Shaping a minibinder for a bacterial major exported protein

The target is the major exported protein from bacteria, and the sequence used here may represent just one domain of it.

Target sequence: MAGYMKFDGIDGECKDDKHKSWIDVLSFSQAVHQPGGGATGTARRRGDVILDDISVAKLLDKSSPKIAEAVCKGRVFPKVEIELTASYTDAGRVTYYRYELKNVLVTSYAISGATQSEDVPTEDFSLNFEEIKVTYTENDNAGKKKGNIEYSWKVEEGTT

Its binding site is a stretch of beta strands rich in aromatic and aliphatic side chains. A 63-residue minibinder pairs one of its own strands with a target strand and lays its first helix alongside.

Starting binder: DNVVLKETEEAIKIQAENYINALKNPGASLSYKFDFEKDEITIQPVGDQKDLLKRLKELKKSQ

Predicted structure:
């Protein structure tokens, strides 16, 4: 499986035919929390779901200075996309999971030195966003689309 | 209580369904990580999600 990321206005070094100039992603993670704090004996308290910033790891590439600058300047990206692809015998690489983030801030940025790890120079950053759209595309074994599951969520109303 | 799964279509479908469920329903929390170097998904159901945890463990055994 492979993951790719695109910031509006920033080119990476991805060579995949369908993701040329995207950013190759090593990993990403997130937590989704339901606010149940201050439990007083009900199964449901109140409040909106809290989506943590998405944490991303990538190798250093030509996008890195621009991402670091974006943190320093507080740049807001209108759109950031994350696409997950799978390989299918007949269809090649097919996108099956897509995140579309709107009004994105890069809220942290760190470079990890490779000399202390086994080998790979990496960088890590966090994405805060006002809105997320998630699309899962189900495919058969030949990579043909069977259907979509799609959901959009606006985080602004759930955060103070 | 993490479950580490191979990045199969079934594992990713379960993650996607439960991510969307967590967005829609109070009390459905989870943490997840996609690791494309290892071809692994880590999924941690949070709170009262014993049915999901059981499904993830069964999938783990079948891999």
């Amino acid at each position: 499986m492979a993951g790719y990321m695109k910031f509006d206005g920033i080119d990476g070094e991805c060579k995949d035919d369908k993701h040329k100039s995207w950013i190759d992603v090593l990993s990403f993670s997130q937590a989704v929390h339901q606010p149940g704090g201050g439990a007083t004996g009900t199964a449901r308290r109140r409040g909106d779901v809290i989506l943590d910033d998405i944490s991303v790891a990538k190798l250093l590439d030509k996008s890195s200075p621009k991402i670091a600058e974006a943190v320093c300047k507080g740049r807001v990206f209108p759109k950031v996309e994350i696409e997950l692809t799978a390989s299918y015998t007949d269809a090649g690489r097919v996108t099956y999971y897509r995140y579309e983030l709107k009004n994105v801030l890069v809220t942290s940025y760190a470079i990890s030195g490779a000399t202390q790890s086994e080998d790979v120079p990496t960088e890590d950053f966090s994405l805060n966003f006002e809105e997320i759209k998630v699309t899962y595309t189900e495919n058969d074994n030949a990579g043909k689309k069977k259907g979509n599951i799609e959901y959009s969520w606006k985080v602004e109303e759930g955060t103070t | 209580d993490n479950v580490v799964l191979k990045e199969t279509e079934e594992a990713i479908k379960i993650q996607a369904e439960n991510y969307i469920n967590a967005l829609k329903n109070p009390g459905a929390s989870l943490s997840y990580k996609f690791d494309f170097e290892k071809d692994e998904i880590t999924i941690q159901p949070v709170g009262d999600q014993k049915d999901l945890l059981k499904r993830l463990k069964e999938l783990k055994k079948s891999q």

All structures and binding effects described here are computed, not measured. Each step makes one substitution in the template, meaning the best binder so far.

Q: What's the likely effect of N25S?

A: Likely no real change. The binder's Asn25 sits in a loop and only grazes target Gln34, and the smaller serine does the same. The template keeps asparagine.

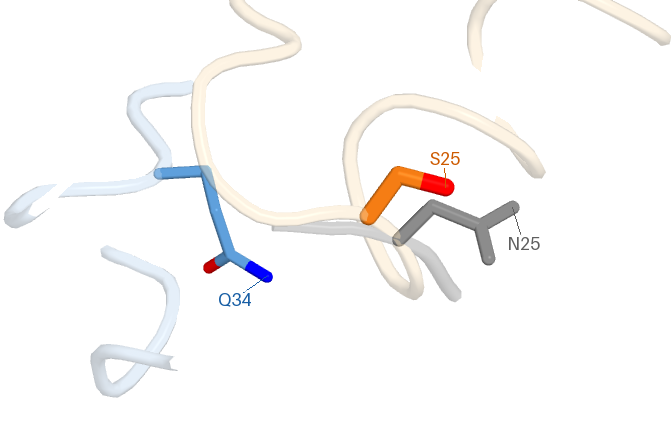
N25S beside target Gln34, with the old side chain in gray, the new one in orange and target residues in blue. Dashes in these pictures mark polar contacts in a single prediction; some don't hold up in repeat predictions, and the text doesn't count them.

Q: What does P26A do to predicted binding?

A: It weakens it greatly. The binder's loop residue Pro26 rests against target Arg44, whereas with alanine the binder cannot be placed reliably, so its new contacts are unknown. Proline restricts the backbone and may hold this loop in a shape that positions the neighbouring helix and strand. Proline stays.

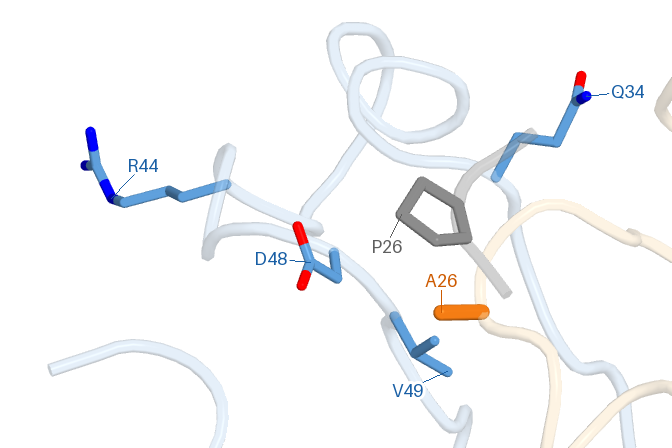
P26A with target Gln34, Arg44, Asp48 and Val49.

Q: Before I order Y19F, is it expected to hurt binding?

A: No, it is predicted to be essentially neutral. Tyr19, in the binder's first helix, hydrogen-bonds to target Gln30 and lies against Val32, Tyr99, Ile132 and Val134. Phenylalanine loses the Gln30 and Tyr99 contacts but keeps the aliphatic ones, suggesting that the hydroxyl is dispensable. The template is unchanged.

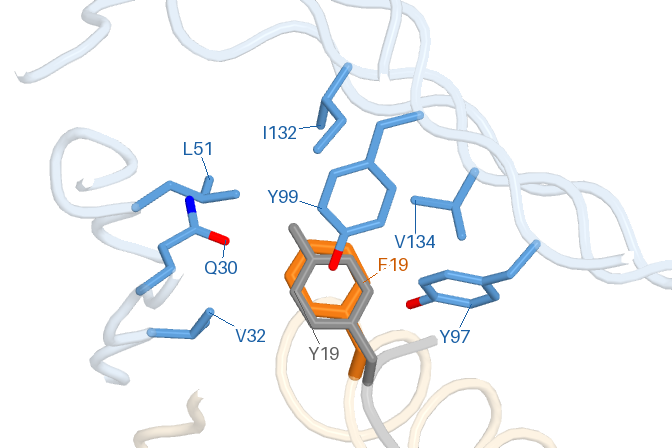
Y19F among target Gln30, Val32, Tyr99, Ile132 and Val134.

Q: In brief, what is the binding consequence of Y32F?

A: Predicted binding is about the same. Tyr32, on the binder's pairing strand, makes side-chain hydrogen bonds to target Gln30 and Tyr99. Phenylalanine gives these up but retains the backbone bond to Gln30 and the packing against Phe28, which may be enough. Tyrosine remains.

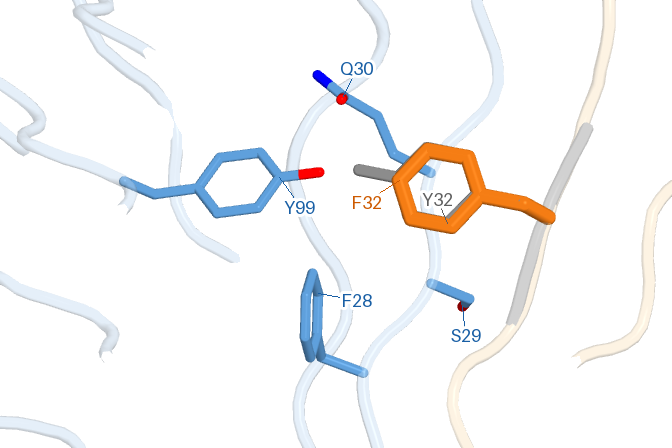
Y32F with target Phe28, Ser29, Gln30 and Tyr99.

Q: Is predicted binding diminished in the Y19A variant?

A: Yes, diminished. Alanine touches target Tyr151 but loses the ring's contacts, including those with Val32, Ile132 and Val134, and other contacts shift across the interface. Since phenylalanine is tolerated here, the loss probably comes from removing hydrophobic bulk. The substitution is dropped.

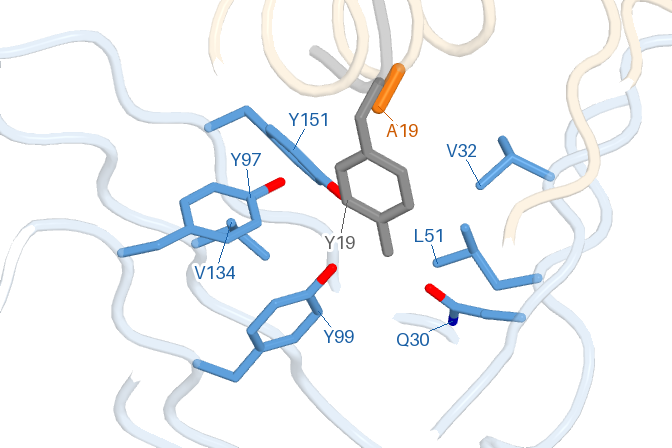
Y19A with target Gln30, Val32, Tyr99, Val134 and Tyr151.

Q: What's the likely effect of E7L?

A: Likely a gain in binding. In this binder loop, both glutamate and leucine lean on target Met1, while the binder's Phe36 loses its own contact with that residue. A nonpolar leucine plausibly suits methionine better than a charged carboxylate does. E7L enters the template.

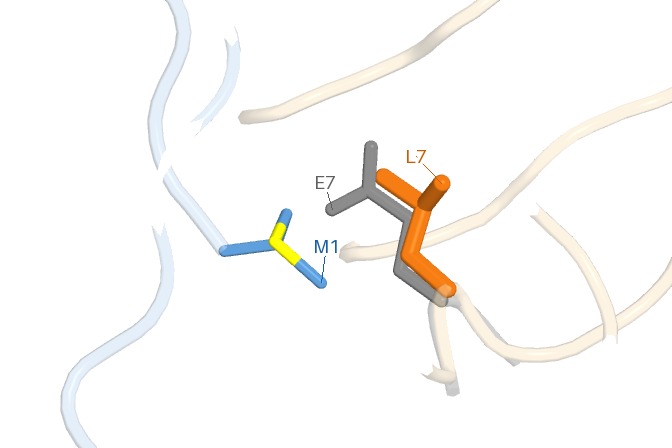
E7L beside target Met1.

Q: What does E37R do to predicted binding?

A: Nothing notable; it holds steady. The binder's loop residue 37 lies against target Leu26 as either glutamate or arginine. That contact probably uses the carbon stem both share, leaving the charge unimportant. Glutamate stays.

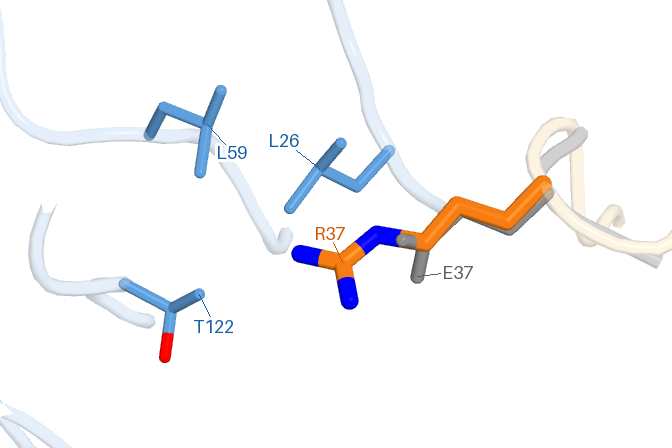
E37R with target Leu26, Leu59 and Thr122.

Q: Before L23I goes on the order sheet, is it likely to hurt binding?

A: No, the prediction is essentially neutral. The binder's helix residue Leu23 nestles against target Leu51, Tyr151 and Trp153, and isoleucine reaches the same partners. This hydrophobic patch seems to accept either branching pattern. The template keeps leucine.

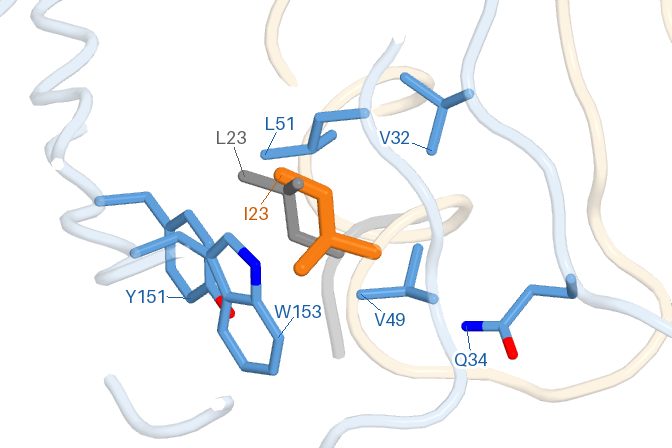
L23I among target Val32, Leu51, Tyr151 and Trp153.

Q: How would you summarise the binding consequence of A16F?

A: Essentially unaltered binding, as modelled. Ala16, in the binder's helix, touches target Tyr97 and Tyr136. Phenylalanine extends to Val134 and Ile149 as well, while binder Tyr19 loses contact with target Tyr99. There appears to be room for a ring, but the added packing brings no clear benefit, and it is not kept.

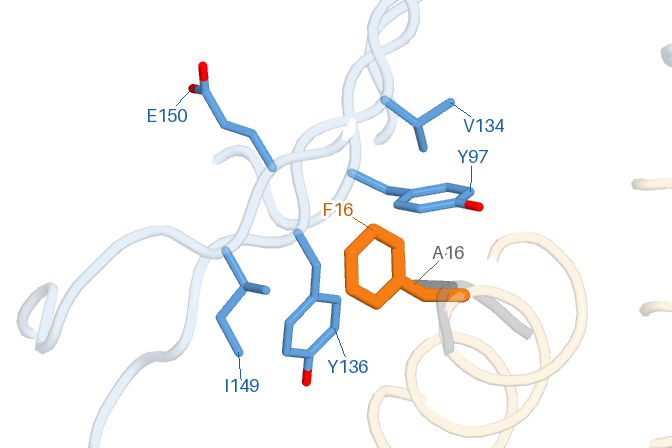
A16F with target Tyr97, Val134, Tyr136 and Ile149.

Q: Is computed binding diminished in the D48F variant?

A: No, it is about the same. Neither aspartate nor phenylalanine at this binder loop position makes lasting contact with the target. Some contacts shift elsewhere, but the new ring apparently has no target surface to bury itself against. Aspartate remains.

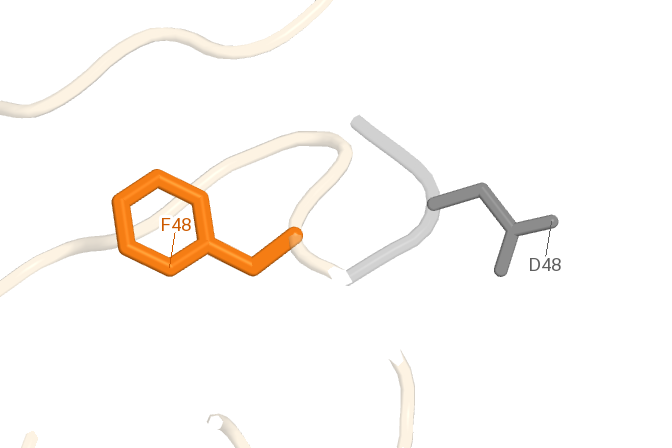
D48F, with the old binder laid onto the new pose and no target residue close enough to draw.

Q: What's the likely effect of Y32R?

A: Likely no real change. Arginine gives up the binder tyrosine's ring packing and its hydrogen bond to target Tyr99. It keeps the backbone pairing with target Gln30 and adds a side-chain bond to that residue's backbone, while contacts rearrange along the helix. Together with Y32F, this suggests that strand pairing matters more here than the ring. The template is unchanged.

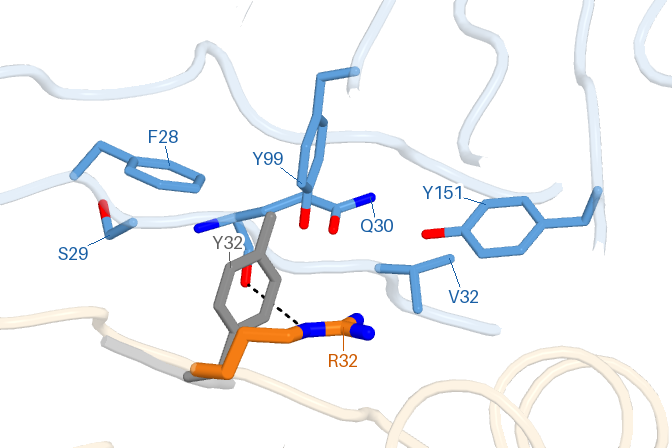
Y32R with target Phe28, Ser29, Gln30 and Tyr99.

Q: What does E9Y do to binding?

A: Nothing notable is predicted. The binder's helix residue Glu9 hydrogen-bonds to target Tyr88 and rests on Tyr96. Tyrosine keeps only the Tyr96 contact, so either the bond contributes little or the ring compensates for it. Glutamate stays.

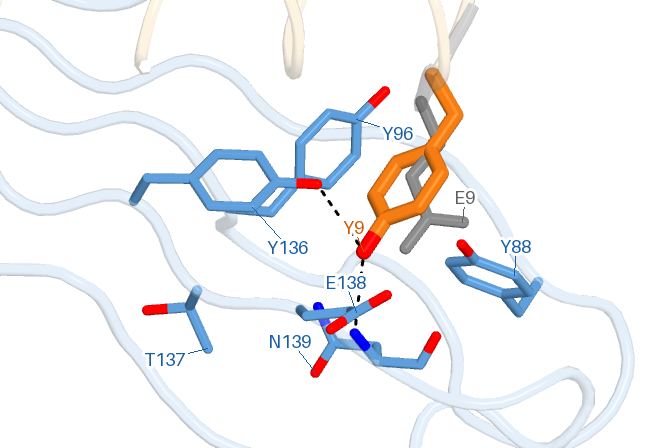
E9Y with target Tyr88, Tyr96 and Tyr136.

Q: Before I order G27D, should I expect it to hurt binding?

A: No, it is computed to be essentially neutral. The binder's loop residue Gly27 just brushes target Gln34, whereas aspartate forms a salt bridge with target Arg44. The cost of taking charges out of water, or of losing glycine's backbone freedom, may cancel the attraction. The template keeps glycine.

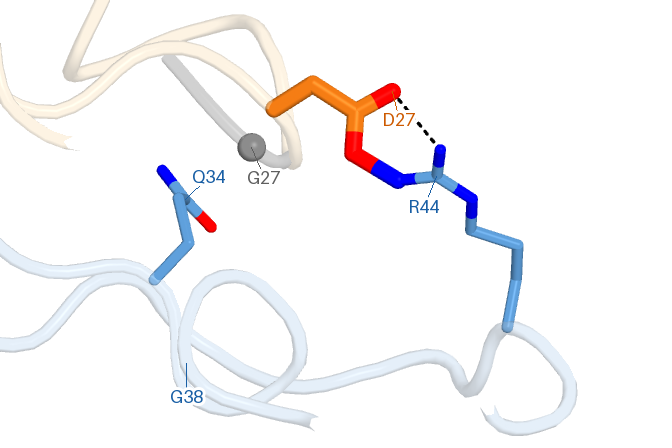
G27D with target Gln34, Gly38 and Arg44.

Q: In brief, what is the binding consequence of A16H?

A: Enhanced binding is predicted. Histidine keeps alanine's contacts with target Tyr97 and Tyr136 and reaches Val134 and Ile149. It also hydrogen-bonds to Tyr97 and to the backbone of Ile149. Phenylalanine reaches the same residues without a gain, so these polar bonds are the likely difference. A16H joins E7L in the template.

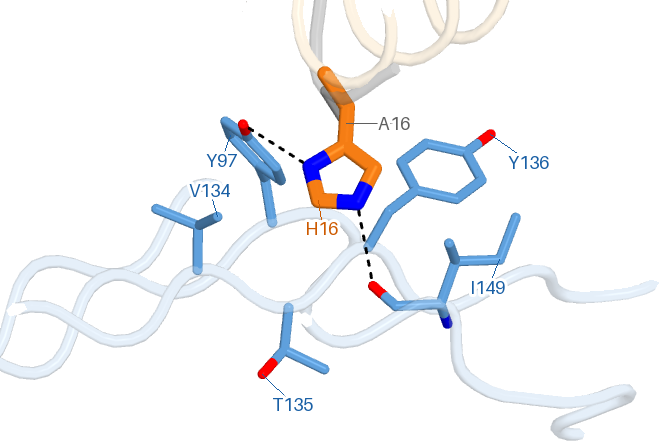
A16H among target Tyr97, Val134, Thr135, Tyr136 and Ile149.

Q: Is predicted binding diminished in the I12T variant?

A: No; it is enhanced. Ile12, in the binder's helix, touches target Met1, Tyr97 and Tyr136. Threonine lets go of Met1, keeps both tyrosines, and gains packing and a hydrogen bond with target Tyr96. Nearby, binder Glu9 picks up contacts with target Met1 and Ala86 and a backbone hydrogen bond to Tyr136. The smaller, polar side chain may let the helix settle more snugly. I12T is carried forward.

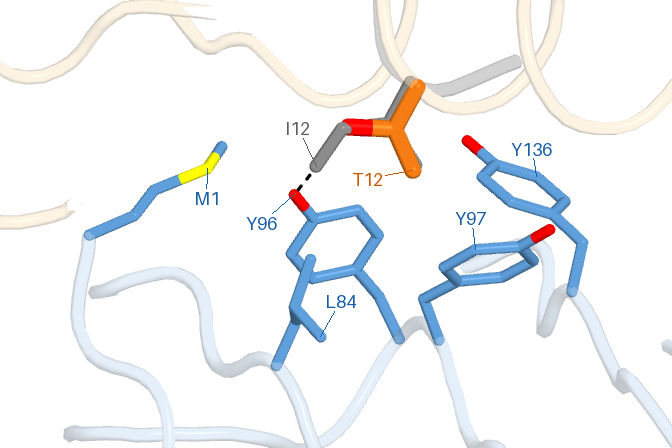
I12T with target Met1, Tyr96, Tyr97 and Tyr136.

Q: What's the likely effect of D39N?

A: Likely no real change. The binder's strand residue Asp39 hydrogen-bonds to the backbone of target Met1, and asparagine does likewise, so the negative charge seems unnecessary. Aspartate stays.

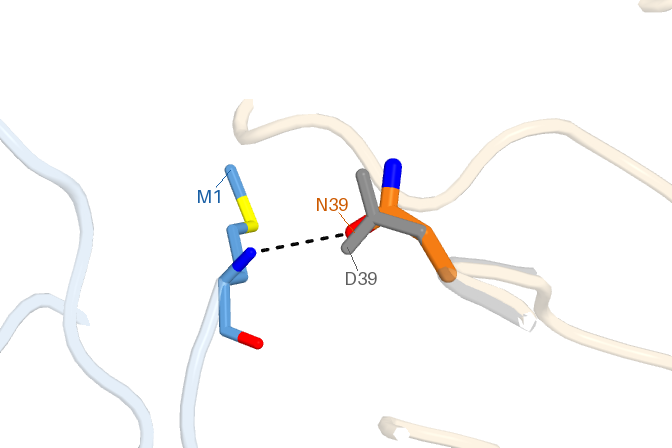
D39N beside target Met1.

The best design overall carries E7L, I12T and A16H. It is predicted to bind far better than the starting binder, and its interface is modelled with confidence.

Final binder: DNVVLKLTEEATKIQHENYINALKNPGASLSYKFDFEKDEITIQPVGDQKDLLKRLKELKKSQ

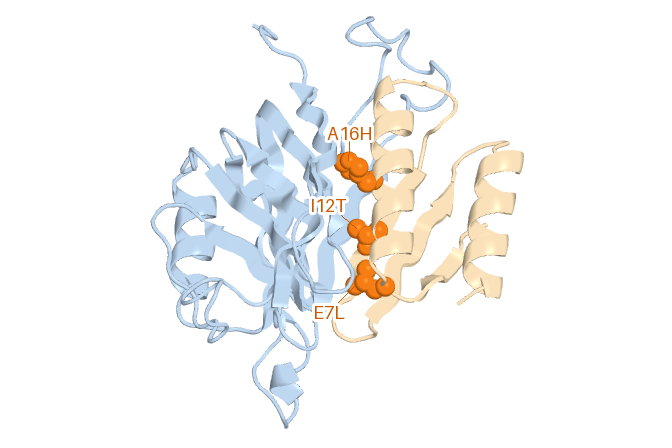
The whole final complex, with the target in pale blue, the binder in pale orange and the side chains that differ from the start as orange spheres.

So what does this target want? The predictions favor a binder whose residues 30, 32, 34 and 36 pair through the backbone with target Val32, Gln30, Phe28 and Leu26. The side chain at binder position 32 can vary. Binder Phe34 and Phe36 pack around target Phe28 and Leu84, although no substitution tests their importance.

Along the binder's helix, the predictions favor an aromatic ring at 19, accept either leucine or isoleucine at 23, and reward side chains that both pack and hydrogen-bond among the target's tyrosines: threonine at 12 and histidine at 16. In the binder's loops, they favor leucine at 7, beside target Met1, and proline at 26.

The substitutions to avoid are those that trim binder Tyr19 or, above all, Pro26 to alanine. Extra nonpolar bulk at 16, a salt bridge from 27, altered charge at 37 or 39, and a ring away from the interface at 48 bring no predicted gain.